# Editing a minibinder against DNA-damage-inducible protein I

The target was DNA-damage-inducible protein I from Enterobacterales, possibly a single domain of it: MLYVEVTIDKKKELPKGALSALAVEFNKRLQSKFPDIEATIRMAGIDKLSVRNGTADDKDVIEQILQETWESADDWFF

The starting design was a 79-residue minibinder: SNIRRKLLGLFVVKLKDKKGEDFIVYAPLVREETEDGKETYVLRFRARGRIYEIRFSKLPSSEEIENSLKKFLRENVLN

In silico complex, binder last:
Amino acid sequence: MLYVEVTIDKKKELPKGALSALAVEFNKRLQSKFPDIEATIRMAGIDKLSVRNGTADDKDVIEQILQETWESADDWFF
Amino acid sequence: SNIRRKLLGLFVVKLKDKKGEDFIVYAPLVREETEDGKETYVLRFRARGRIYEIRFSKLPSSEEIENSLKKFLRENVLN
Repeated sequence: MLYVEVTIDKKKELPKGALSALAVEFNKRLQSKFPDIEATIRMAGIDKLSVRNGTADDKDVIEQILQETWESADDWFF
Repeated sequence: SNIRRKLLGLFVVKLKDKKGEDFIVYAPLVREETEDGKETYVLRFRARGRIYEIRFSKLPSSEEIENSLKKFLRENVLN
């Protein structure tokens, strides 16, 4: 099972509900590519993505999915 | 021809549109590196159905990113 953790810098002013909506959408997109994956998202002191039990290539794909999910927020967060 | 990409951060800005409603843009910052080691920093975002990029030759600060993104949106999207 791949484990993904995303942290978003606490200083960023996210709209109310954006973090939970991102978690739902990001996990949905990840699971279409990796059938055995789980991501958690939290506010912390820095933007960071970490992957456990994956390859460097897995991390690159997961980073690309996060990038695409973030930039397309108007598709999943109103 | 081969470009390596690294996600450096996730950015968000909030502006008011002409109707006074919130307009929010989510923009990842990515470092692109060519095989010869040349680095470009790309802020890519979608606004009103179109994809835009702002490119920096050096690593921008968070303040530079937010100011550049807000200025771009005011001048090119919300005008």

The site on the target included a largely acidic helical stretch from K59 to D75, which also presented the nonpolar side chains of L66 and W70. Nearby were I8 on a strand, K12 on a helix, and the loop residues E13, L14, P15, D47 and F77.

The binder met this surface with three strands. The first lay against target K12, D47, E63, L66 and W70, the second crossed P15, Q67, W70, E71 and A73, and the third offered the binder's R44 and R46 to the acidic E71, D74 and D75.

All structures and binding outcomes here were computed predictions, and none was measured. Each round made substitutions in the template, meaning the best design so far, and was compared with it.

Round 1. V30I, on the binder's second strand, scored far below the starting design. V30 had rested against target Q67, and with isoleucine there the binder could not be placed reliably. That single contact did not explain why one extra methylene group cost so much.

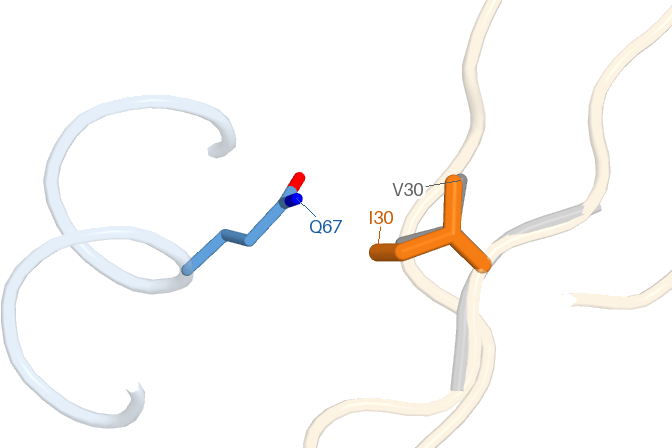
V30I beside target Q67, with the old side chain in gray, the new one in orange and target residues in blue. Each close-up shows one of several predicted models, with close polar atoms joined by dashes; only those that persist from model to model count as bonds in the text.

Round 2. G9S, on the first strand, made a much poorer predicted binder. Glycine had only grazed target D47, whereas serine formed hydrogen bonds to target K12 and D47. The new bonds did not account for the decline. The backbone may have needed glycine's flexibility here, or the hydroxyl may have gained too little to pay for leaving water.

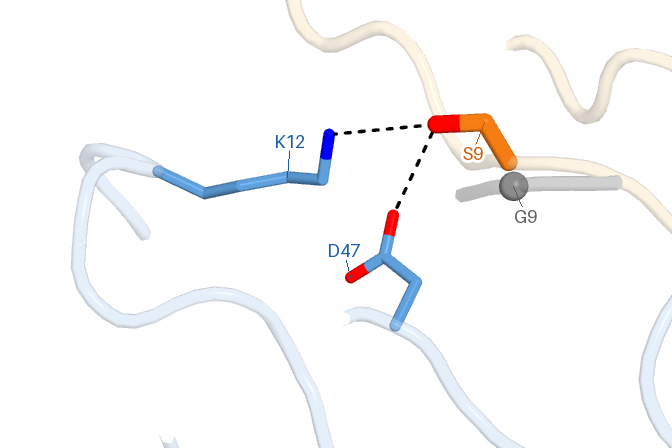
G9S with target K12 and D47.

Round 3. R46A, on the third strand, was predicted to weaken binding greatly. The arginine had lain against target S72 and formed salt bridges with D74 and D75. Alanine has neither the reach nor the charge to do this, which probably explains why no dependable binding pose emerged.

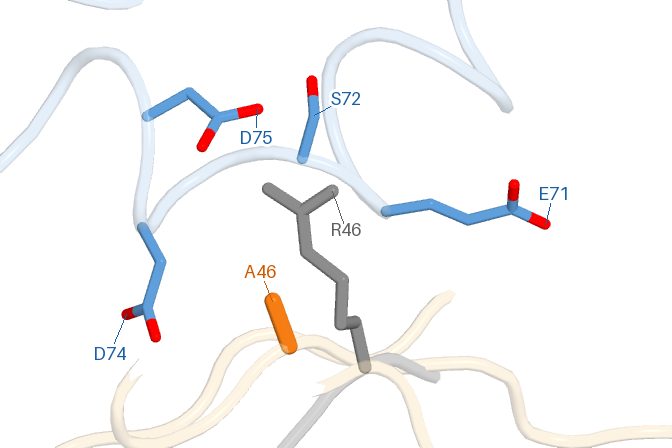
R46A with target E71, S72, D74 and D75.

Round 4. L10Q and R46I together came out far behind in the prediction, with the binder's placement uncertain. On the first strand, L10 had packed against target L66 and W70 while its backbone hydrogen-bonded to K12 and D47. The pair put a polar amide on a nonpolar patch and removed the positive charge facing target D74 and D75. Either could have hurt, and their effects could not be separated.

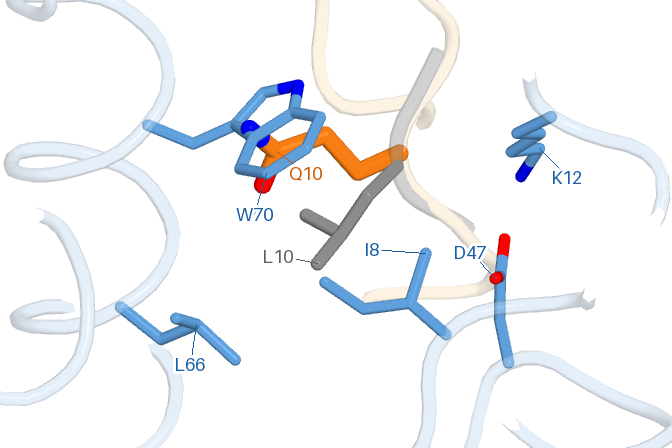
L10Q, laid onto the earlier design's pose, with target I8, K12, D47, L66 and W70.

Round 5. V12F combined with V30I gave a better predicted binder, which became the template. On the first strand, V12 had scarcely reached target K12, L14 and W70, but the larger phenylalanine packed against K12, L14 and P15. The binder's I30 lay on Q67, as valine had. Elsewhere, binder L7 gained contact with Q67, while K6 lost its packing on E63 and Y26 its packing on P15. Since V30I alone had scored so poorly, V12F made the difference in this background, probably by filling space that valine left open.

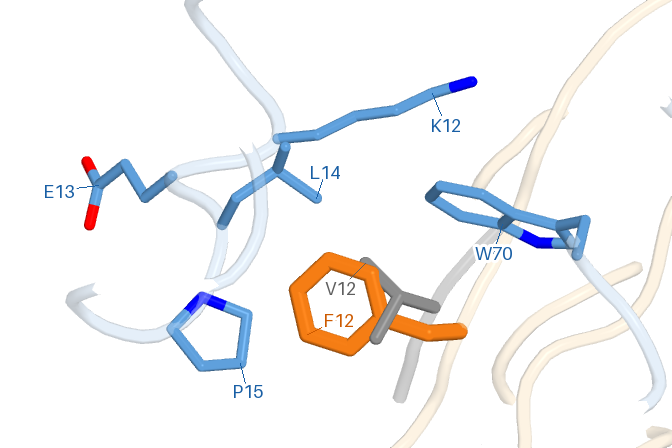
V12F with target K12, E13, L14, P15 and W70.

Round 6. P28S, on the second strand, scored above the template and replaced it, carrying F12 and I30 along. Serine kept proline's packing against target Q67 and E71 and added a hydrogen bond to E71. The backbone of binder A27 also gained a hydrogen bond to target W70, and binder F12 now touched that tryptophan, though L7 lost Q67. Proline restricts the backbone and cannot donate a hydrogen bond, so removing it may have let the strand settle more closely.

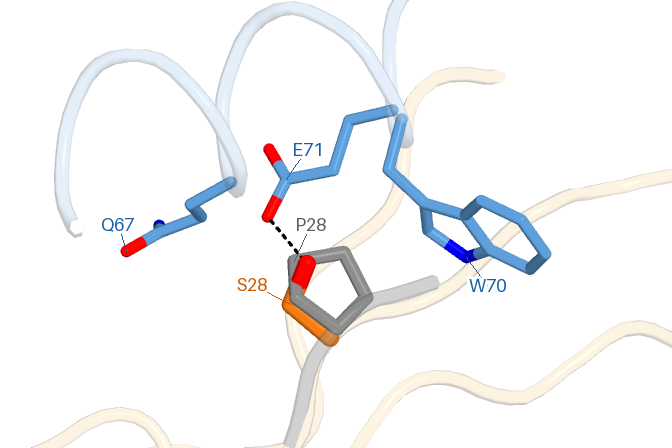
P28S with target Q67, W70 and E71.

Round 7. The first-strand pair L7N and L10I was far inferior by the score and yielded no trustworthy pose. L7 had packed on target E63 and L66, with a backbone hydrogen bond to E63, and L10 had covered I8, L66 and W70. Asparagine would offer L66 a polar neighbour, and isoleucine, which branches closer to the backbone, might fit differently from leucine. Neither could be blamed alone.

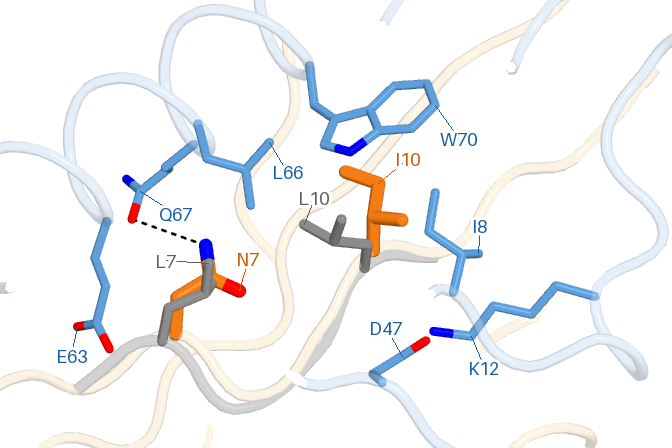
L7N and L10I with target I8, K12, D47, E63, L66, Q67 and W70.

Round 8. F11L on the first strand and A27K on the second fell far below the template in the prediction. Both positions kept their backbone hydrogen bonds to target W70, but leucine lost the phenylalanine's packing on target K12. Binder L7 also slipped off L66, and L10 off I8. These losses suggested a looser fit along the first strand, without showing which substitution caused it.

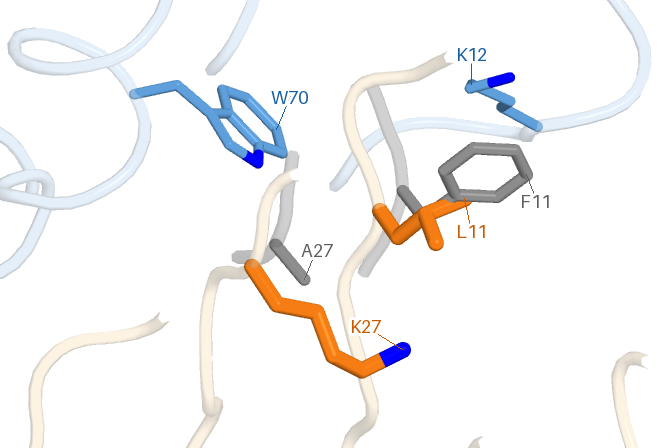
F11L and A27K with target K12 and W70.

Round 9. K6R, on the first strand, scored about level with the template, which was kept. Lysine had formed a salt bridge with target E63 while sitting near the like charge of K59. Arginine retained both features, packed on E63 and added a salt bridge to D60, while binder F12 lost contact with target K12. Either positive side chain seemed to serve, and the extra pairing brought no clear gain.

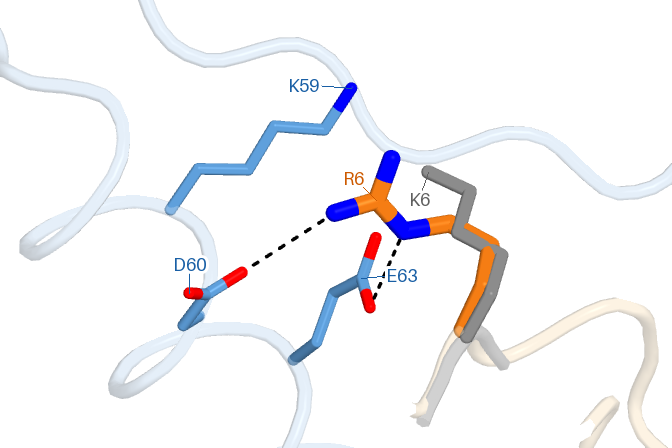
K6R with target K59, D60 and E63.

Round 10. F11D left predicted binding essentially unchanged and was not adopted. Aspartate traded the ring's packing on target K12 for a salt bridge to it, but also came near the negative target D47. Attraction and repulsion may have offset each other. The backbone hydrogen bond to target W70 survived, and the aromatic ring appeared dispensable.

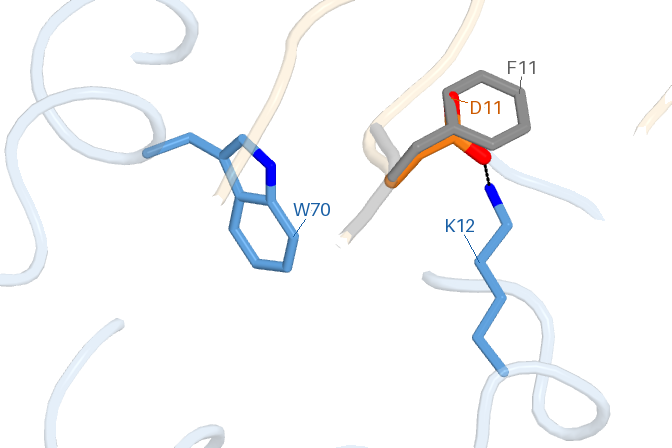
F11D with target K12 and W70.

Round 11. A27I produced a far poorer predicted binder. The backbone hydrogen bond to target W70 remained, but binder F12 lost its packing on target K12 and W70. A bulkier side chain may have disturbed how the binder's strands sat together, which would also fit the result with A27K in round 8. The contacts alone did not explain so large a drop.

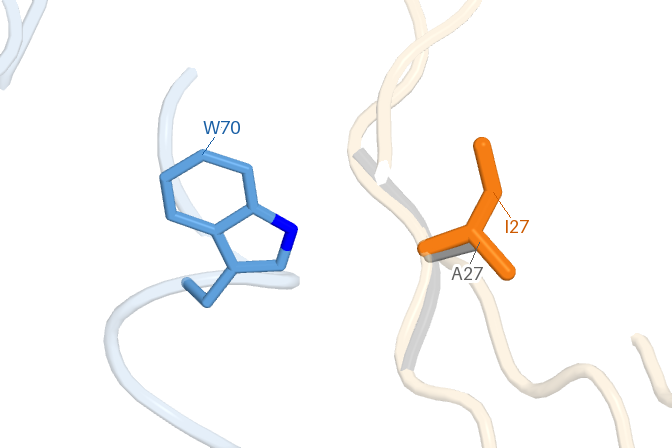
A27I beside target W70.

Round 12. L10A came out behind the template in the prediction. Alanine kept the backbone hydrogen bonds to target K12 and D47 and still touched W70, but no longer reached I8 or L66. Binder L7 regained contact with Q67. The shorter side chain probably left the nonpolar patch underfilled, a loss that the backbone bonds could not cover.

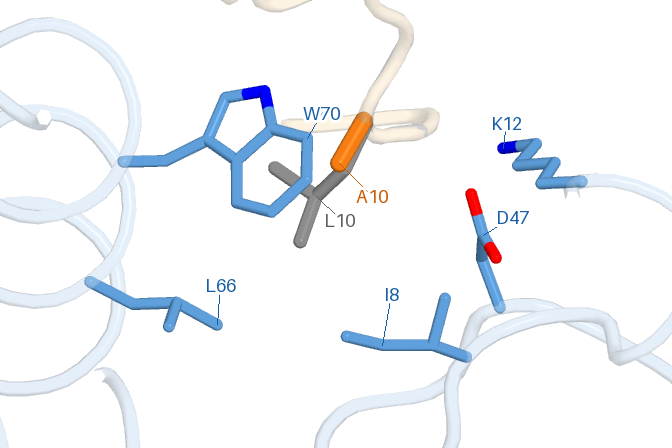
L10A with target I8, K12, D47, L66 and W70.

Round 13. L10Q with S28K was predicted to weaken binding sharply, and the binder had no reliable position. Glutamine again replaced the leucine facing target I8, L66 and W70. Lysine replaced the small serine that had hydrogen-bonded to target E71, and might have been too long for the space despite its complementary charge. Both designs containing L10Q had scored badly, but each included a second substitution.

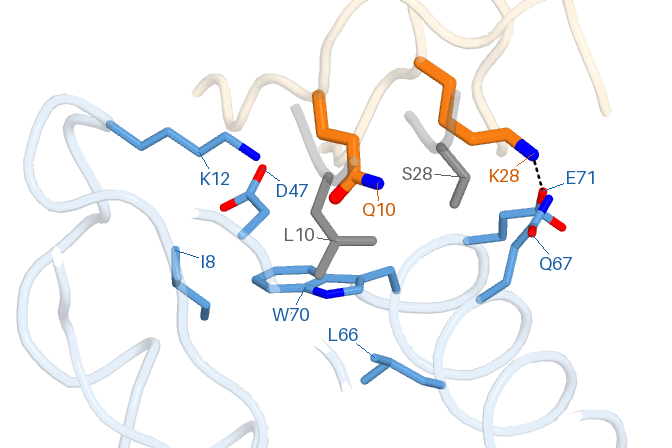
L10Q and S28K with target I8, K12, D47, L66, Q67, W70 and E71.

Round 14. L10M with I24S was roughly equal by the score, so the template stayed. Methionine preserved leucine's packing on target I8, L66 and W70 and its backbone hydrogen bonds, and also packed on D47. On the second strand, I24 had only brushed target P15, and serine only brushed D74. Binder F12 lost contact with target K12, E13 and W70. A long, flexible nonpolar residue seemed a workable substitute at position 10, although the two changes could have masked each other.

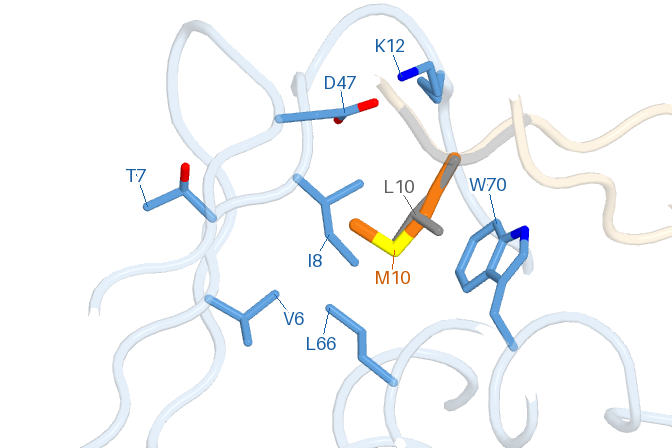
L10M with target V6, T7, I8, K12, D47, L66 and W70.

Round 15. F11Y scored about the same as the template and was not carried forward. Tyrosine packed on target K12 and kept the backbone hydrogen bond to W70, just as phenylalanine had, and its hydroxyl found no new partner. Together with F11D, this suggested a position tolerant of quite different side chains.

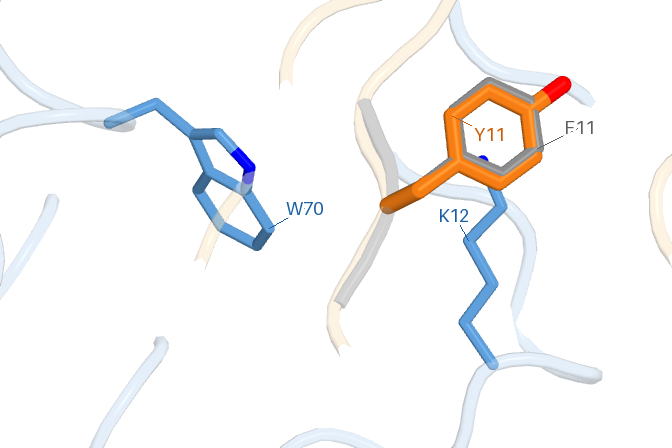
F11Y with target K12 and W70.

Round 16. F12G and R46S together ranked far below the template in the prediction, leaving no credible pose. Glycine removed the ring that had spanned target K12, E13, L14, P15 and W70. Serine removed the arginine that had packed on target S72 and paired with D75. Both losses were plausibly costly, though their shares were unknown.

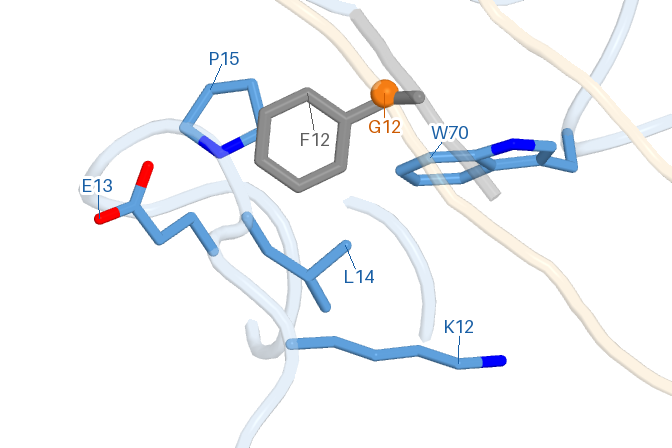
F12G with target K12, E13, L14, P15 and W70.

Round 17. K6M was an inferior binder by the score. Methionine removed the like-charge encounter with target K59, but gave up the salt bridge to E63 and made only glancing contact with it. Given that arginine had been tolerated, pairing with E63 seemed to be worth more than avoiding K59.

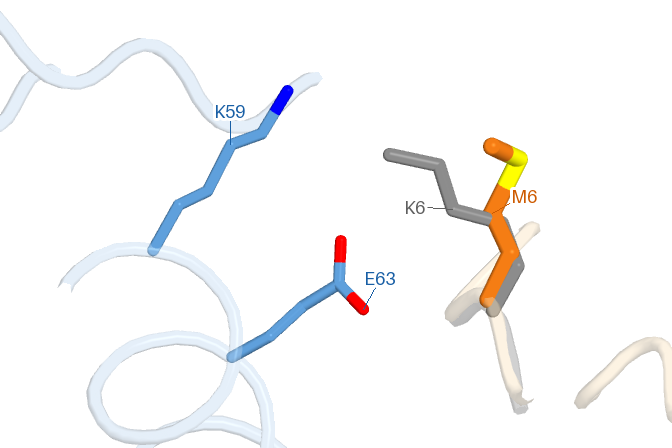
K6M with target K59 and E63.

Round 18. Y26I, on the second strand, came out far behind in the prediction. Tyrosine had packed against target W70 and A73, and with isoleucine the binder's placement became uncertain. A shorter, branched side chain probably could not reproduce the ring's broad contact, so nonpolar character alone seemed insufficient.

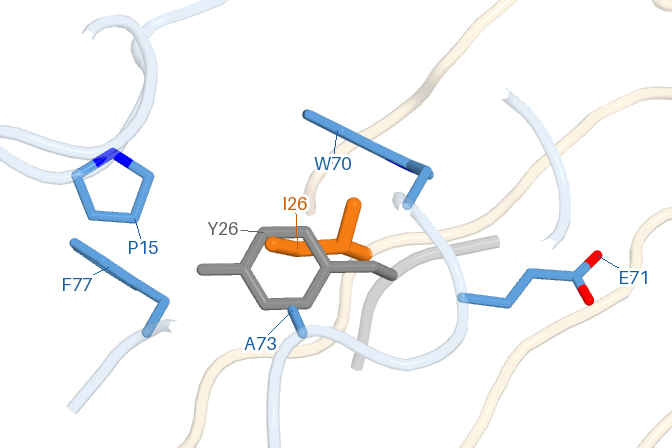
Y26I with target P15, W70, E71, A73 and F77.

The best design was the template from round 6, carrying V12F, P28S and V30I. It was a far better predicted binder than the start, with a confidently modelled interface.

Its sequence was: SNIRRKLLGLFFVKLKDKKGEDFIVYASLIREETEDGKETYVLRFRARGRIYEIRFSKLPSSEEIENSLKKFLRENVLN

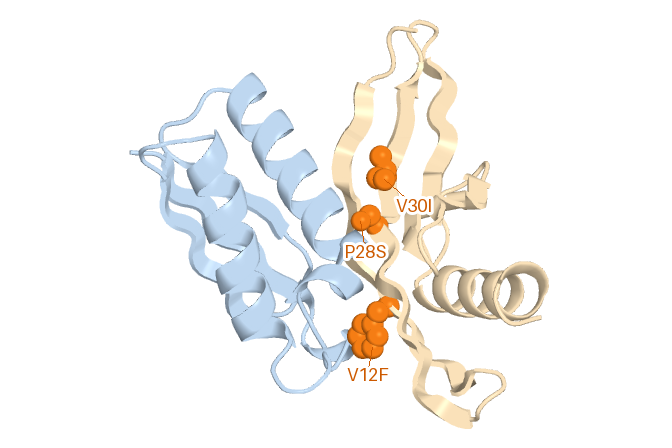
The final complex, with the target in pale blue, the binder in pale orange and side chains that differ from the start as orange spheres.

The predictions favored close packing around target W70, flanked by positive charges. At binder position 10 they favored leucine, or possibly methionine, to cover target I8, L66 and W70, with L7 alongside on L66. They favored phenylalanine at binder position 12 against target K12 through P15, and tyrosine at 26 against W70 and A73. For the target's acidic residues, the preferred partners were lysine or arginine at binder position 6 for E63, serine at 28 for E71, and arginine at 46 for D75. Binder R44 also paired with E71 but was never varied.

Backbone hydrogen bonds from binder positions 7, 10, 11 and 27 completed the modelled interface, and position 11 accepted aromatic or acidic side chains. The predictions argued against enlarging the binder's G9 or A27, shortening L10, replacing Y26 with isoleucine, or removing the charge at 6 or 46. Polar residues at 7 and 10 were suspect, though tried only in pairs. Isoleucine at 30 scored well only in designs that also had F12, a reminder to judge each substitution in the sequence that will carry it.